The target is an AraC family transcriptional regulator from Comamonadaceae, possibly a single domain of it.

Target sequence: MALVEDLSVFLADFGESATLAGAPVRVIFDAPGGQFGGISATQPQVTIATASVPASYLDAVLVIPGRGSFSVSEHLPDGTGMSVLLLAAA

Starting nanobody, numbered sequentially along the chain: QVQLQESGGGLVQAGGSLRLSCAVSGISDIINSMYWYRQAPGKQRELVAIINSDGTAIYADSAKGRFTISRDNTKNTVYLQMDNLKPEDTAVYYCNAVAGARRYWGQGTQVTVSS

Backbone model:
């Protein structure tokens, strides 16, 4: 059961084009900003359709034009067809 | 351990407003984006709104123009202002965060919109 069509609005209107493991994807990148508890460090992450995440996601390269290249360290699906990828510098 | 506590739900007439709060405690890891979900009776949970760490807000079509997500980093709190409420907005609303490679969910707050 795929919910990707219901979720495409999040990615189409506010997402940015990227490649993940060489394949085109749409992602919502979390830009640096204020943090809860006064923690200032930025940990990159993206929100992406679960269907766009390859089974071999660990250390896959995500390239976002204008922001750089990242490696995927975690894949956290939400059960609705959207996922968060935690990123490290590539 | 991160803990999330929603509040501000209740019974409201159609056309009315509610403000939900999500208080975040136990912060020992970075939390960037925060999320609001809802689950109506007999339906699957759905994503309603996203707020990134820089305050950028993204909404589902059903919420655009009526709901406003915001965050106050000095109070470790995320809000969902819901205006012009409709009976189809009736649901349990949950906040969600990713921290330390885990997802955390609140217990939820009931919103009931009567016609």
């Amino acid at each position: 059961m795929a919910l990707v069509e219901d979720l495409s609005v999040f990615l189409a209107d506010f997402g940015e084009s990227a490649t993940l493991a060489g394949a085109p994807v749409r992602v919502i990148f979390d830009a640096p900003g204020g943090q809860f508890g006064g923690i200032s460090a930025t940990q990159p992450q993206v929100t992406i359709a679960t269907a766009s995440v390859p089974a071999s996601y660990l250390d896959a390269v995500l390239v976002i034009p204008g922001r750089g290249s990242f490696s995927v360290s975690e894949h956290l699906p939400d059960g609705t067809g959207m996922s968060v990828l935690l990123l490290a510098a590539a | 351990q991160v803990q999330l506590q929603e509040s501000g739900g209740g019974l409201v007439q159609a056309g009315g407003s509610l403000r939900l709060s999500c208080a975040v405690s136990g912060i020992s890891d970075i939390i960037n984006s925060m999320y609001w979900y809802r689950q109506a009776p007999g339906k699957q949970r759905e994503l309603v709104a996203i707020i990134n760490s820089d305050g950028t807000a993204i909404y589902a079509d059903s919420a655009k123009g009526r709901f406003t997500i915001s965050r106050d980093n000095t109070k470790n709190t995320v809000y969902l202002q819901m205006d012009n409420l409709k009976p189809e907005d009736t649901a349990v609303y949950y906040c969600n965060a990713v921290a330390g490679a885990r997802r955390y969910w609140g217990q939820g707050t009931q919103v009931t919109v009567s016609s």

The structures and effects on binding described here are a model's predictions, plausible estimates that have not been measured.

The first candidate carries I50→V in the nanobody's CDR2 and is expected to be a weaker binder than the starting design. Binder I50 rests against F10, on a target helix, while the valine variant has no reliable pose. Valine is also branched and hydrophobic but is one carbon smaller, so it may fall short of the ring. The starting design remains the running best.

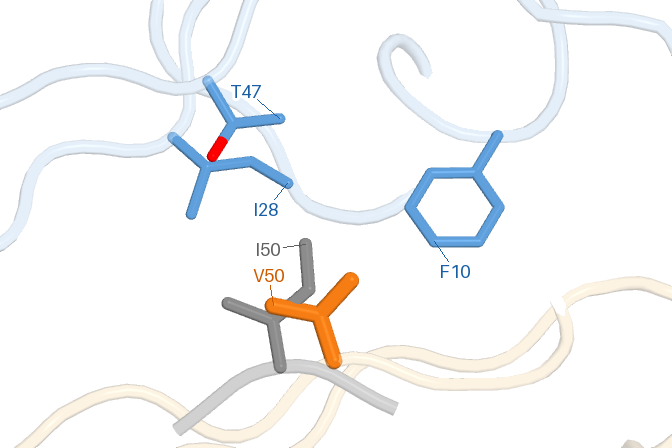
I50→V beside target F10, I28 and T47, with the old side chain in gray, the new one in orange and target residues in blue. Dashes in these pictures mark polar contacts in a single prediction; some don't hold up in repeat predictions, and the text doesn't count them.

With D54→T, also in CDR2, predicted affinity decreases. Binder D54 only grazes target D30, and the threonine variant cannot be placed with confidence. Removing a negative charge near another aspartate might seem helpful, and the contacts do not explain why it is not.

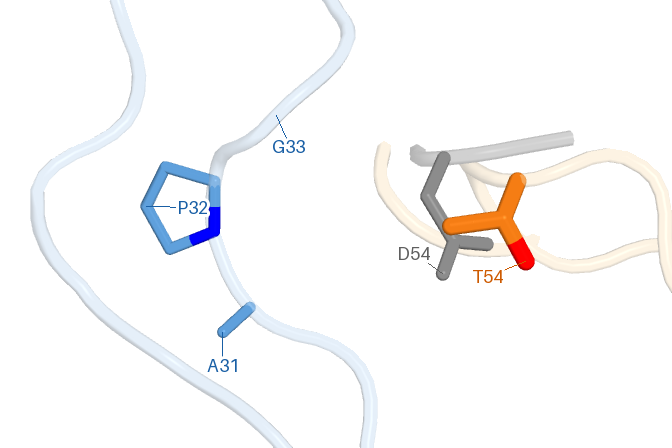
D54→T near target A31, P32 and G33.

D54→S is likewise predicted to weaken binding. The serine makes no lasting contact with the target, where the aspartate at least brushed D30. Since two small neutral replacements both fare worse, the aspartate may help shape the CDR2 turn, though the contacts cannot show this.

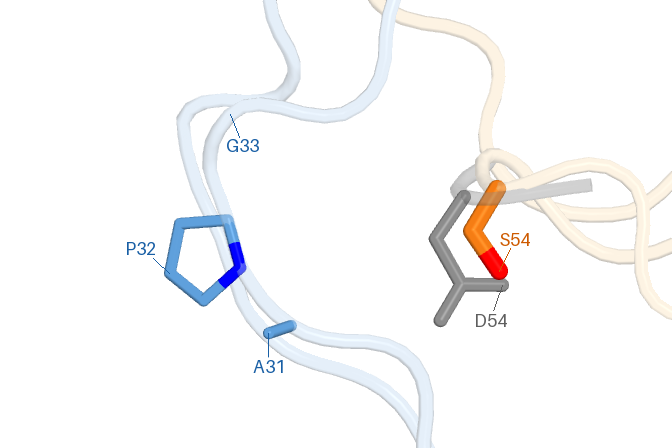
D54→S near target A31, P32 and G33.

In CDR1, S33→Y is computed to be strongly unfavorable. Binder S33 hydrogen bonds to target D30 through both backbone and side chain, and also to target Q45. No trustworthy pose emerges with tyrosine. Its hydroxyl sits at the far end of a large ring, probably too distant to replace the serine's short-range bonds.

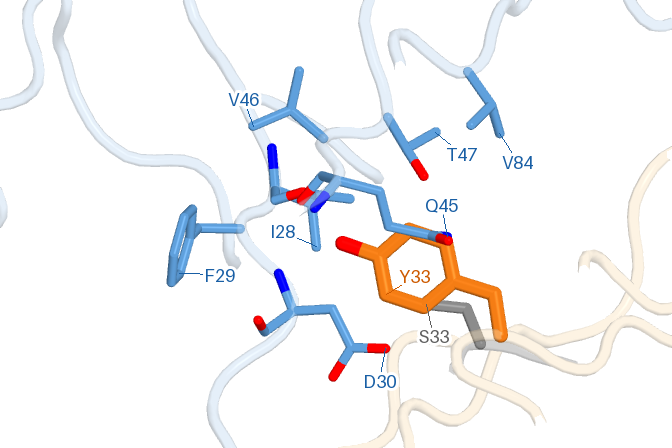
S33→Y laid onto the earlier design's pose, among target I28, D30, Q45 and T47.

The modelled interaction gets much weaker with S53→L in CDR2. Binder S53 also engages target D30 with its backbone and hydroxyl, and the leucine variant has no dependable pose. Leucine offers no side-chain hydrogen bond and would put hydrocarbon beside a carboxylate, which likely accounts for the loss.

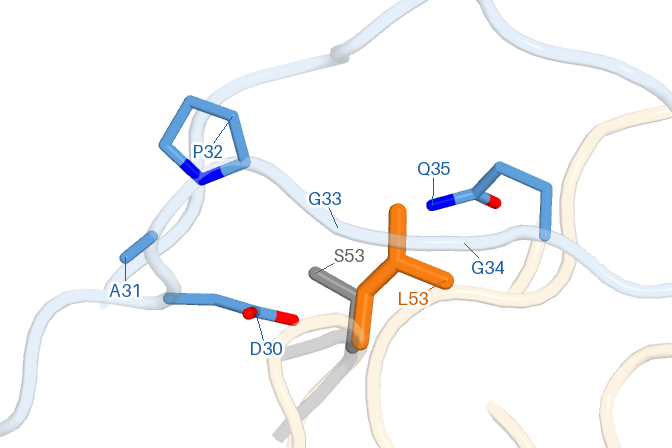
S53→L laid onto the earlier design's pose, near target D30, A31, P32 and Q35.

The CDR1 pair D29→F/N32→Y is expected to give a far weaker binder. Binder D29 has no consistent target contact, whereas N32 hydrogen bonds to the backbone of target Q43 and lies against Q45. With both aromatic rings present, the placement is uncertain. Crowding is plausible, but neither substitution can be blamed individually.

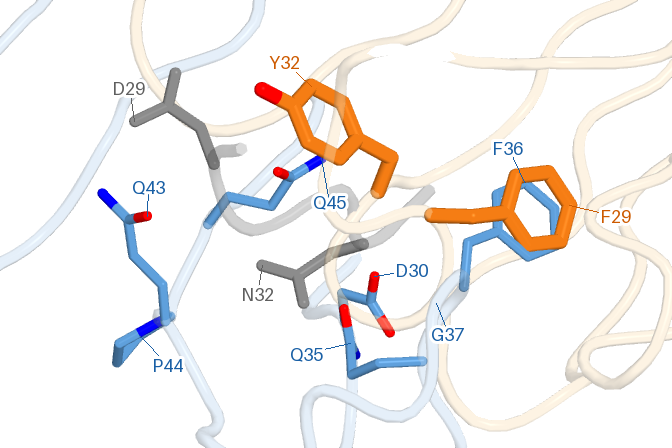
D29→F/N32→Y laid onto the earlier design's pose, near target D30, F36, Q43 and Q45.

For Y35→F/S53→K, spanning CDR1 and CDR2, predicted affinity decreases sharply. Phenylalanine lacks the hydroxyl that binder Y35 offers to target T47, and lysine replaces the serine bonded to target D30. The complex is not confidently modelled. A lysine could in principle pair with D30, but nothing here suggests that this compensates for the missing hydroxyls.

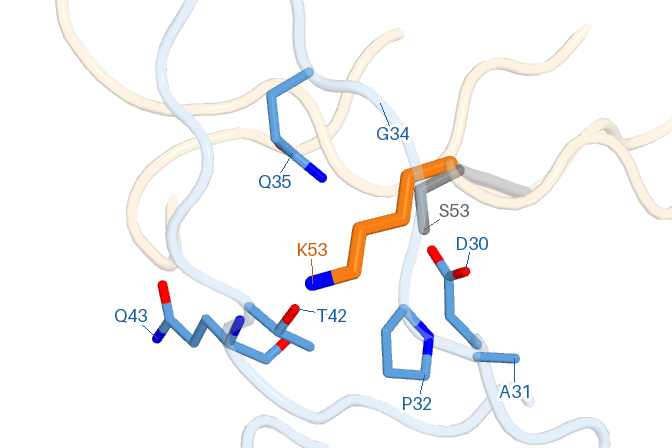
S53→K laid onto the earlier design's pose, near target D30, P32, Q35 and Q43.

Y35→R/I58→T is predicted to weaken binding greatly. The candidate changes the binder tyrosine bonded to target T47 and the CDR2 isoleucine that covers target F10 and F14, and it yields no reliable pose. Arginine may be too long and charged for the first site, or threonine too small and polar for the second; their effects are not separated.

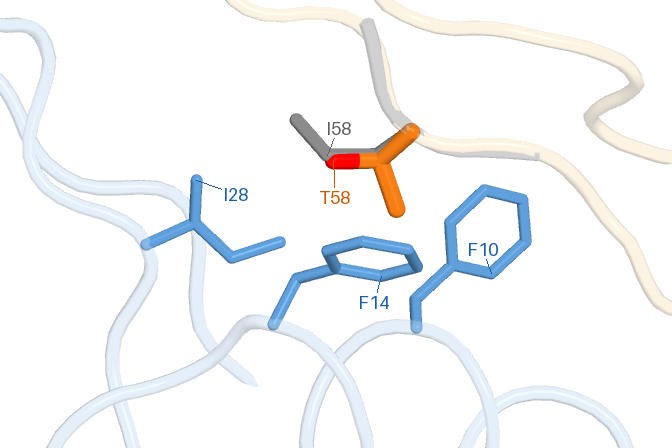
I58→T laid onto the earlier design's pose, beside target F10, F14 and I28.

In CDR3, R103→T is computed to be unfavorable. Binder R103 hydrogen bonds to the backbone of target L76 and P77 and lies along P77 and D78. The threonine variant's pose is uncertain. A short polar side chain probably neither reaches those backbone groups nor supplies enough nonpolar surface in exchange. The starting design is still the running best.

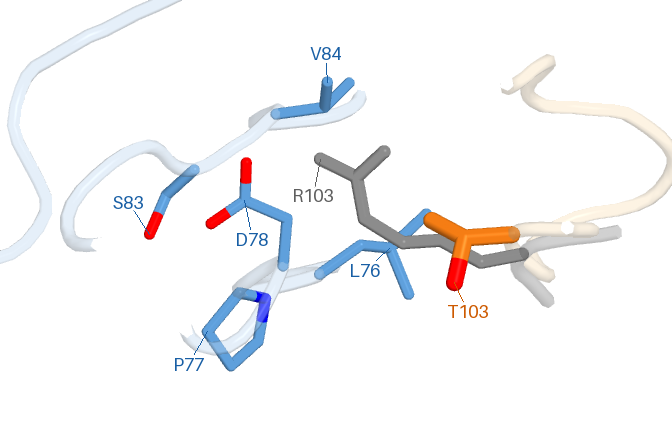
R103→T near target L76, P77, D78 and V84.

With N32→L/Y59→P, in CDR1 and CDR2, predicted affinity increases. Binder L32 gives up the asparagine's hydrogen bond to the target Q43 backbone, but keeps contact with Q45 and spreads across target D30, A31 and P32. Binder P59 settles against target F14, whereas the tyrosine had only skimmed target V9 and F10. Binder I30 also picks up target Q35. Closer nonpolar packing at either site could explain the gain, so the credit belongs to the pair. This candidate becomes the running best.

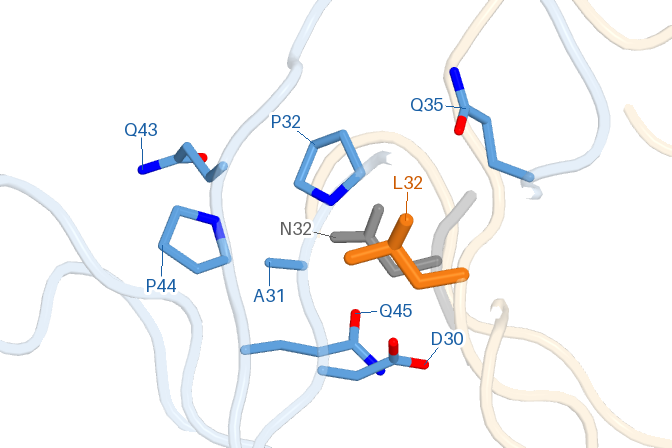
N32→L among target D30, A31, P32, Q43 and Q45.

A101→R in CDR3 leaves predicted affinity essentially unchanged. Binder A101 touches target E74; the arginine keeps that contact, forms a salt bridge with E74 and hydrogen bonds to the backbone of target S73. These additions may be offset by the cost of desolvating and ordering a long charged side chain. The substitution is not carried forward.

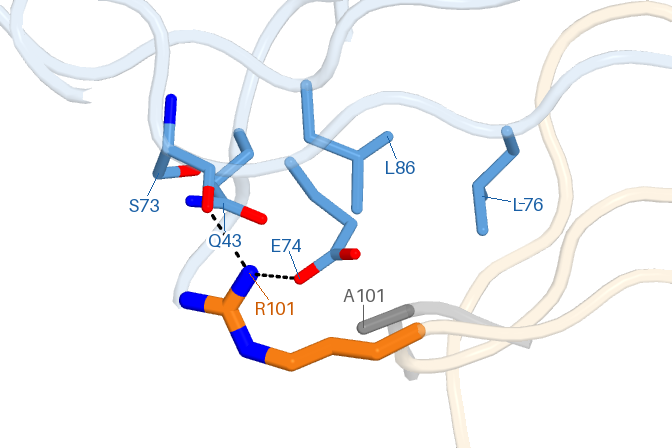
A101→R near target S73, E74, L76 and L86.

The candidate with S33→E/I50→L is expected to be a much weaker binder than the running best. Glutamate replaces the binder serine bonded to target D30 and Q45, while leucine changes the branching of the side chain against target F10. No convincing pose results. Repulsion between the glutamate and D30 is a likely contributor, though the leucine may also fit poorly.

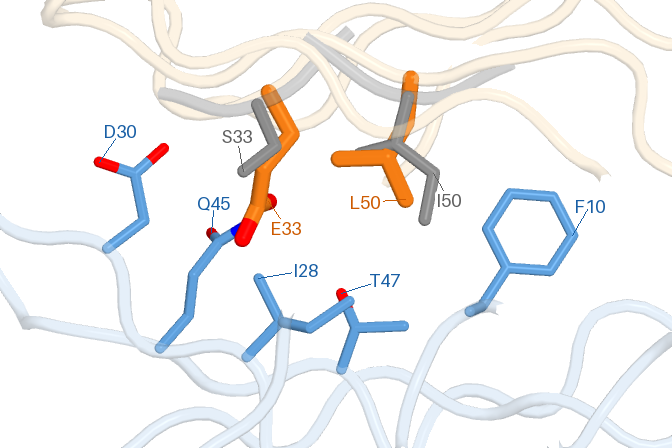
S33→E/I50→L laid onto the earlier design's pose, near target F10, D30, Q45 and T47.

S33→W/I58→S is computed to be highly unfavorable. In the running best, binder S33 bonds to target D30 and Q45, and I58 contacts target F10, F14 and I28. The variant cannot be positioned reliably. It puts a bulky ring in a close polar site and a small hydroxyl group on a hydrophobic patch, and either mismatch could be responsible.

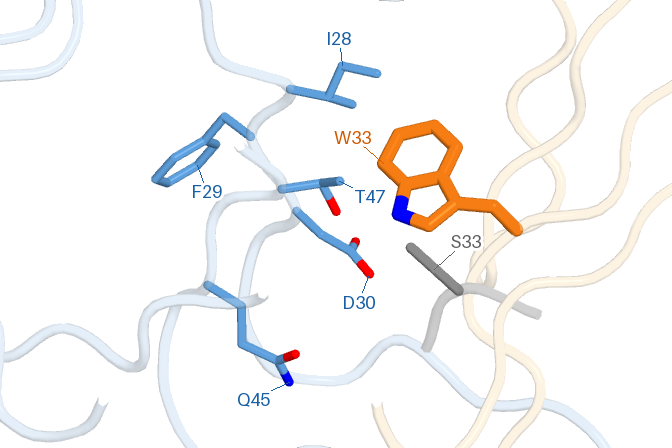
S33→W among target I28, F29, D30, Q45 and T47.

The modelled interaction gets stronger with I58→F. The binder phenylalanine meets the same target residues as the isoleucine, F10, F14 and I28, and its broader surface presumably fills this largely aromatic patch better. In the binder framework, K64 gains contact with target F14, A60 loses contact with target F10, and D61 moves close to the like-charged target D13. The substitution joins L32 and P59 in the running best.

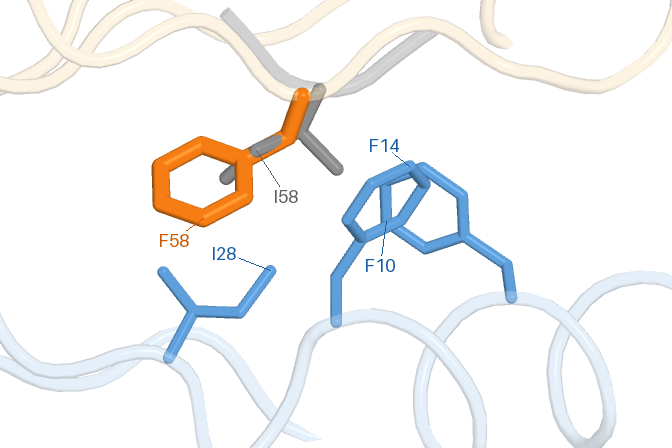
I58→F against target F10, F14 and I28.

Predicted affinity decreases with S33→H/M34→L in CDR1. Binder H33 contacts target I28, D30, V46 and T47 and hydrogen bonds to Q45 and T47, but the serine's hydrogen bonds to D30 are gone. Binder L34 touches target F36 as the methionine did, and I30 gains contact with target S40. The wider contacts apparently do not replace the bonds to D30, although a cost from L34 cannot be excluded. The running best stands.

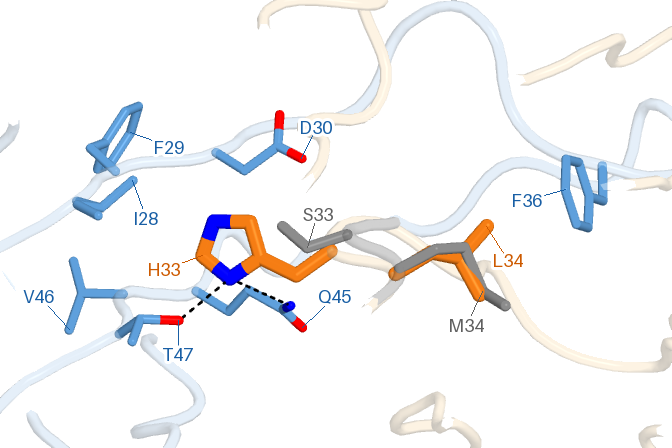
S33→H/M34→L near target D30, F36, Q45 and T47.

In CDR2, N52→Y is predicted to weaken binding severely. Binder N52 hydrogen bonds to the backbone of target F29 and lies against D30, while the tyrosine variant has no credible pose. A compact amide suits a close approach to the backbone of a strand, and a phenol ring probably cannot reproduce that geometry.

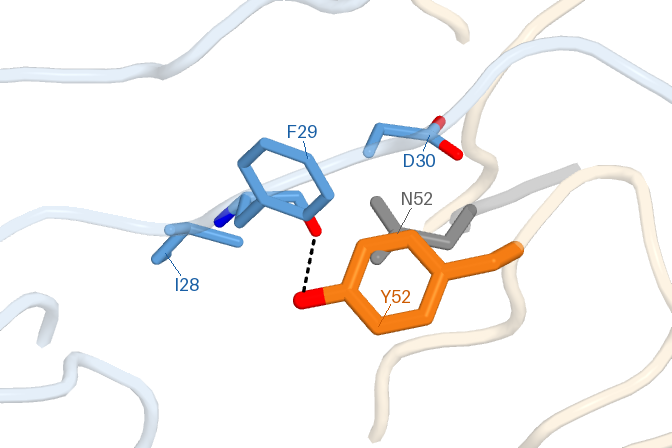
N52→Y beside target I28, F29 and D30.

F58→W is computed to be about neutral. The binder tryptophan still covers target F10, F14 and I28 and adds a hydrogen bond to the F14 backbone, while binder Y35 gains contact with target V84. However, binder P59 and K64 lose their contacts with F14, and K64 loses its salt bridge to target D13. The gains and losses seem to cancel, and the running best keeps F58.

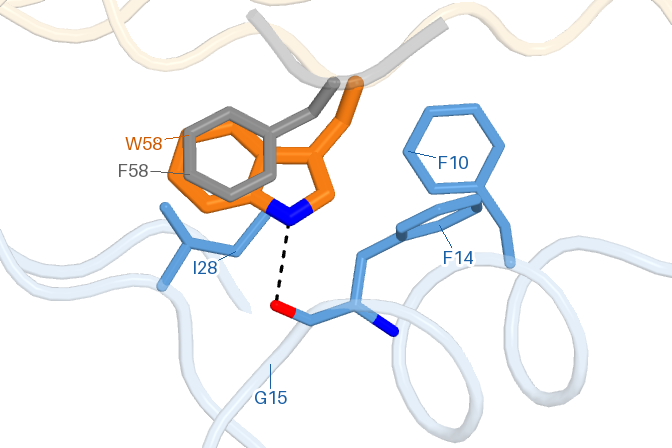
F58→W beside target F10, F14, G15 and I28.

With S33→W/I50→Y, the modelled interaction gets far weaker. Large rings replace the binder serine bonded to target D30 and the isoleucine resting on target F10, and no reliable pose is found. Both sites may lack room for them. The result agrees with the earlier substitutions at these positions, but does not isolate either one.

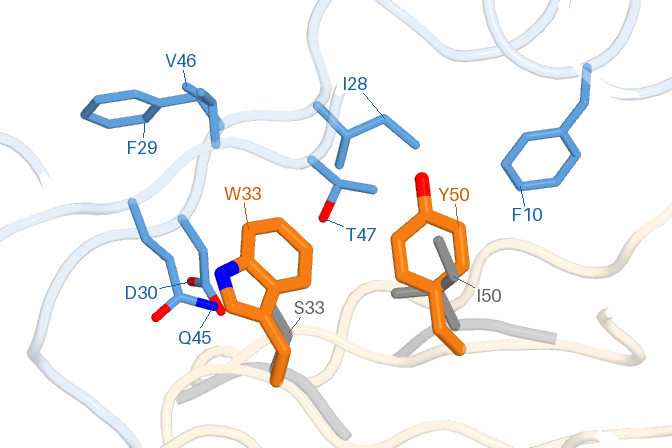
S33→W/I50→Y laid onto the earlier design's pose, near target F10, I28, D30 and Q45.

R103→I in CDR3 is predicted to strengthen binding greatly. The binder isoleucine gives up the arginine's hydrogen bonds to the backbone of target L76 and P77 and instead sits against L76 and D78. Elsewhere, binder L32 reaches target T42, Y35 closes against target T47, and Y37 gains a hydrogen bond to target T80 while losing its packing against D78. Binder D61 is no longer close to target D13, and the salt bridge from binder K64 to D13 is lost. Isoleucine is larger and more hydrophobic than threonine, so a better fit against L76 may explain their opposite outcomes, although threonine was tried in the starting design. This candidate becomes the running best.

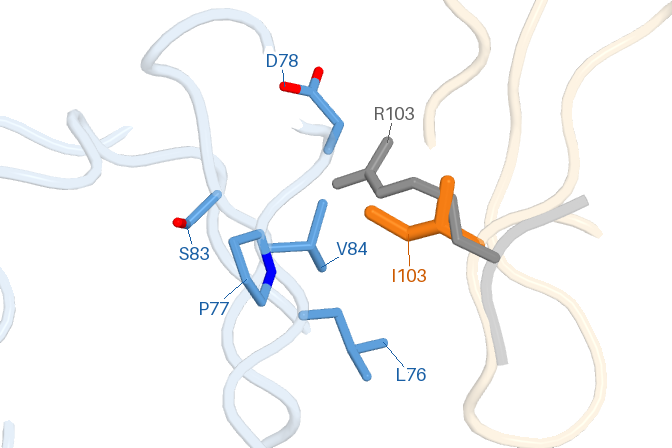
R103→I near target L76, P77, D78 and V84.

The overall best design carries N32→L/I58→F/Y59→P/R103→I. It is expected to be a much stronger binder than the starting nanobody, and its interface is modelled with confidence.

Final sequence: QVQLQESGGGLVQAGGSLRLSCAVSGISDIILSMYWYRQAPGKQRELVAIINSDGTAFPADSAKGRFTISRDNTKNTVYLQMDNLKPEDTAVYYCNAVAGARIYWGQGTQVTVSS

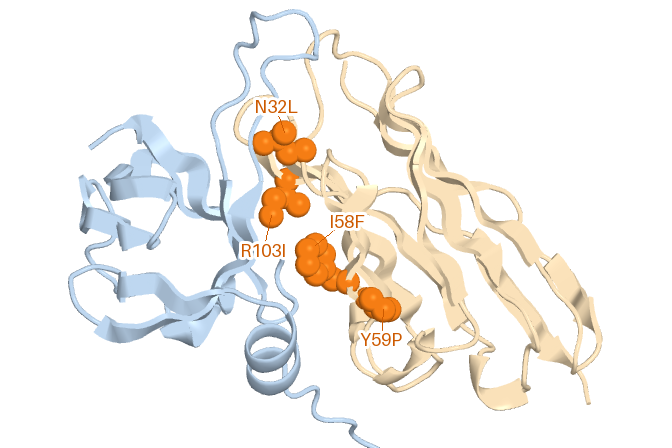
The final complex, with the target in pale blue, the binder in pale orange and side chains that differ from the start as orange spheres.

For this target, the predictions favor small polar side chains around D30, flanked by well-fitted hydrophobic ones. Binder S33 and S53 hydrogen bond to target D30, N52 to the target F29 backbone, and Y35 to target T47. Every candidate that changes one of these is computed to be unfavorable, though Y35 is only changed alongside other positions. Binder D54 is also preferred to serine or threonine, for reasons the contacts leave open.

On the hydrophobic patch of target F10, F14 and I28, the predictions favor isoleucine at binder position 50 and an aromatic ring at 58, where phenylalanine is enough and tryptophan adds no net benefit. Binder L47 and A60 complete the cover of F10. Proline at binder position 59, against F14, and leucine at 32, against target A31 and P32, are favored as a pair. Around target L76 and V84, binder V98 and I103 provide aliphatic packing, with isoleucine clearly preferred to arginine at 103, while framework Y37 hydrogen bonds to target D78 and T80.

The predictions argue against bulky side chains at binder positions 33, 52 and 53, against shortening I50 and against threonine at 103. Less certainly, because the evidence comes from paired substitutions, they disfavor an acidic residue at 33 and small polar residues at 58. An extra salt bridge or hydrogen bond, as with binder R101 or W58, is not enough by itself to increase predicted affinity.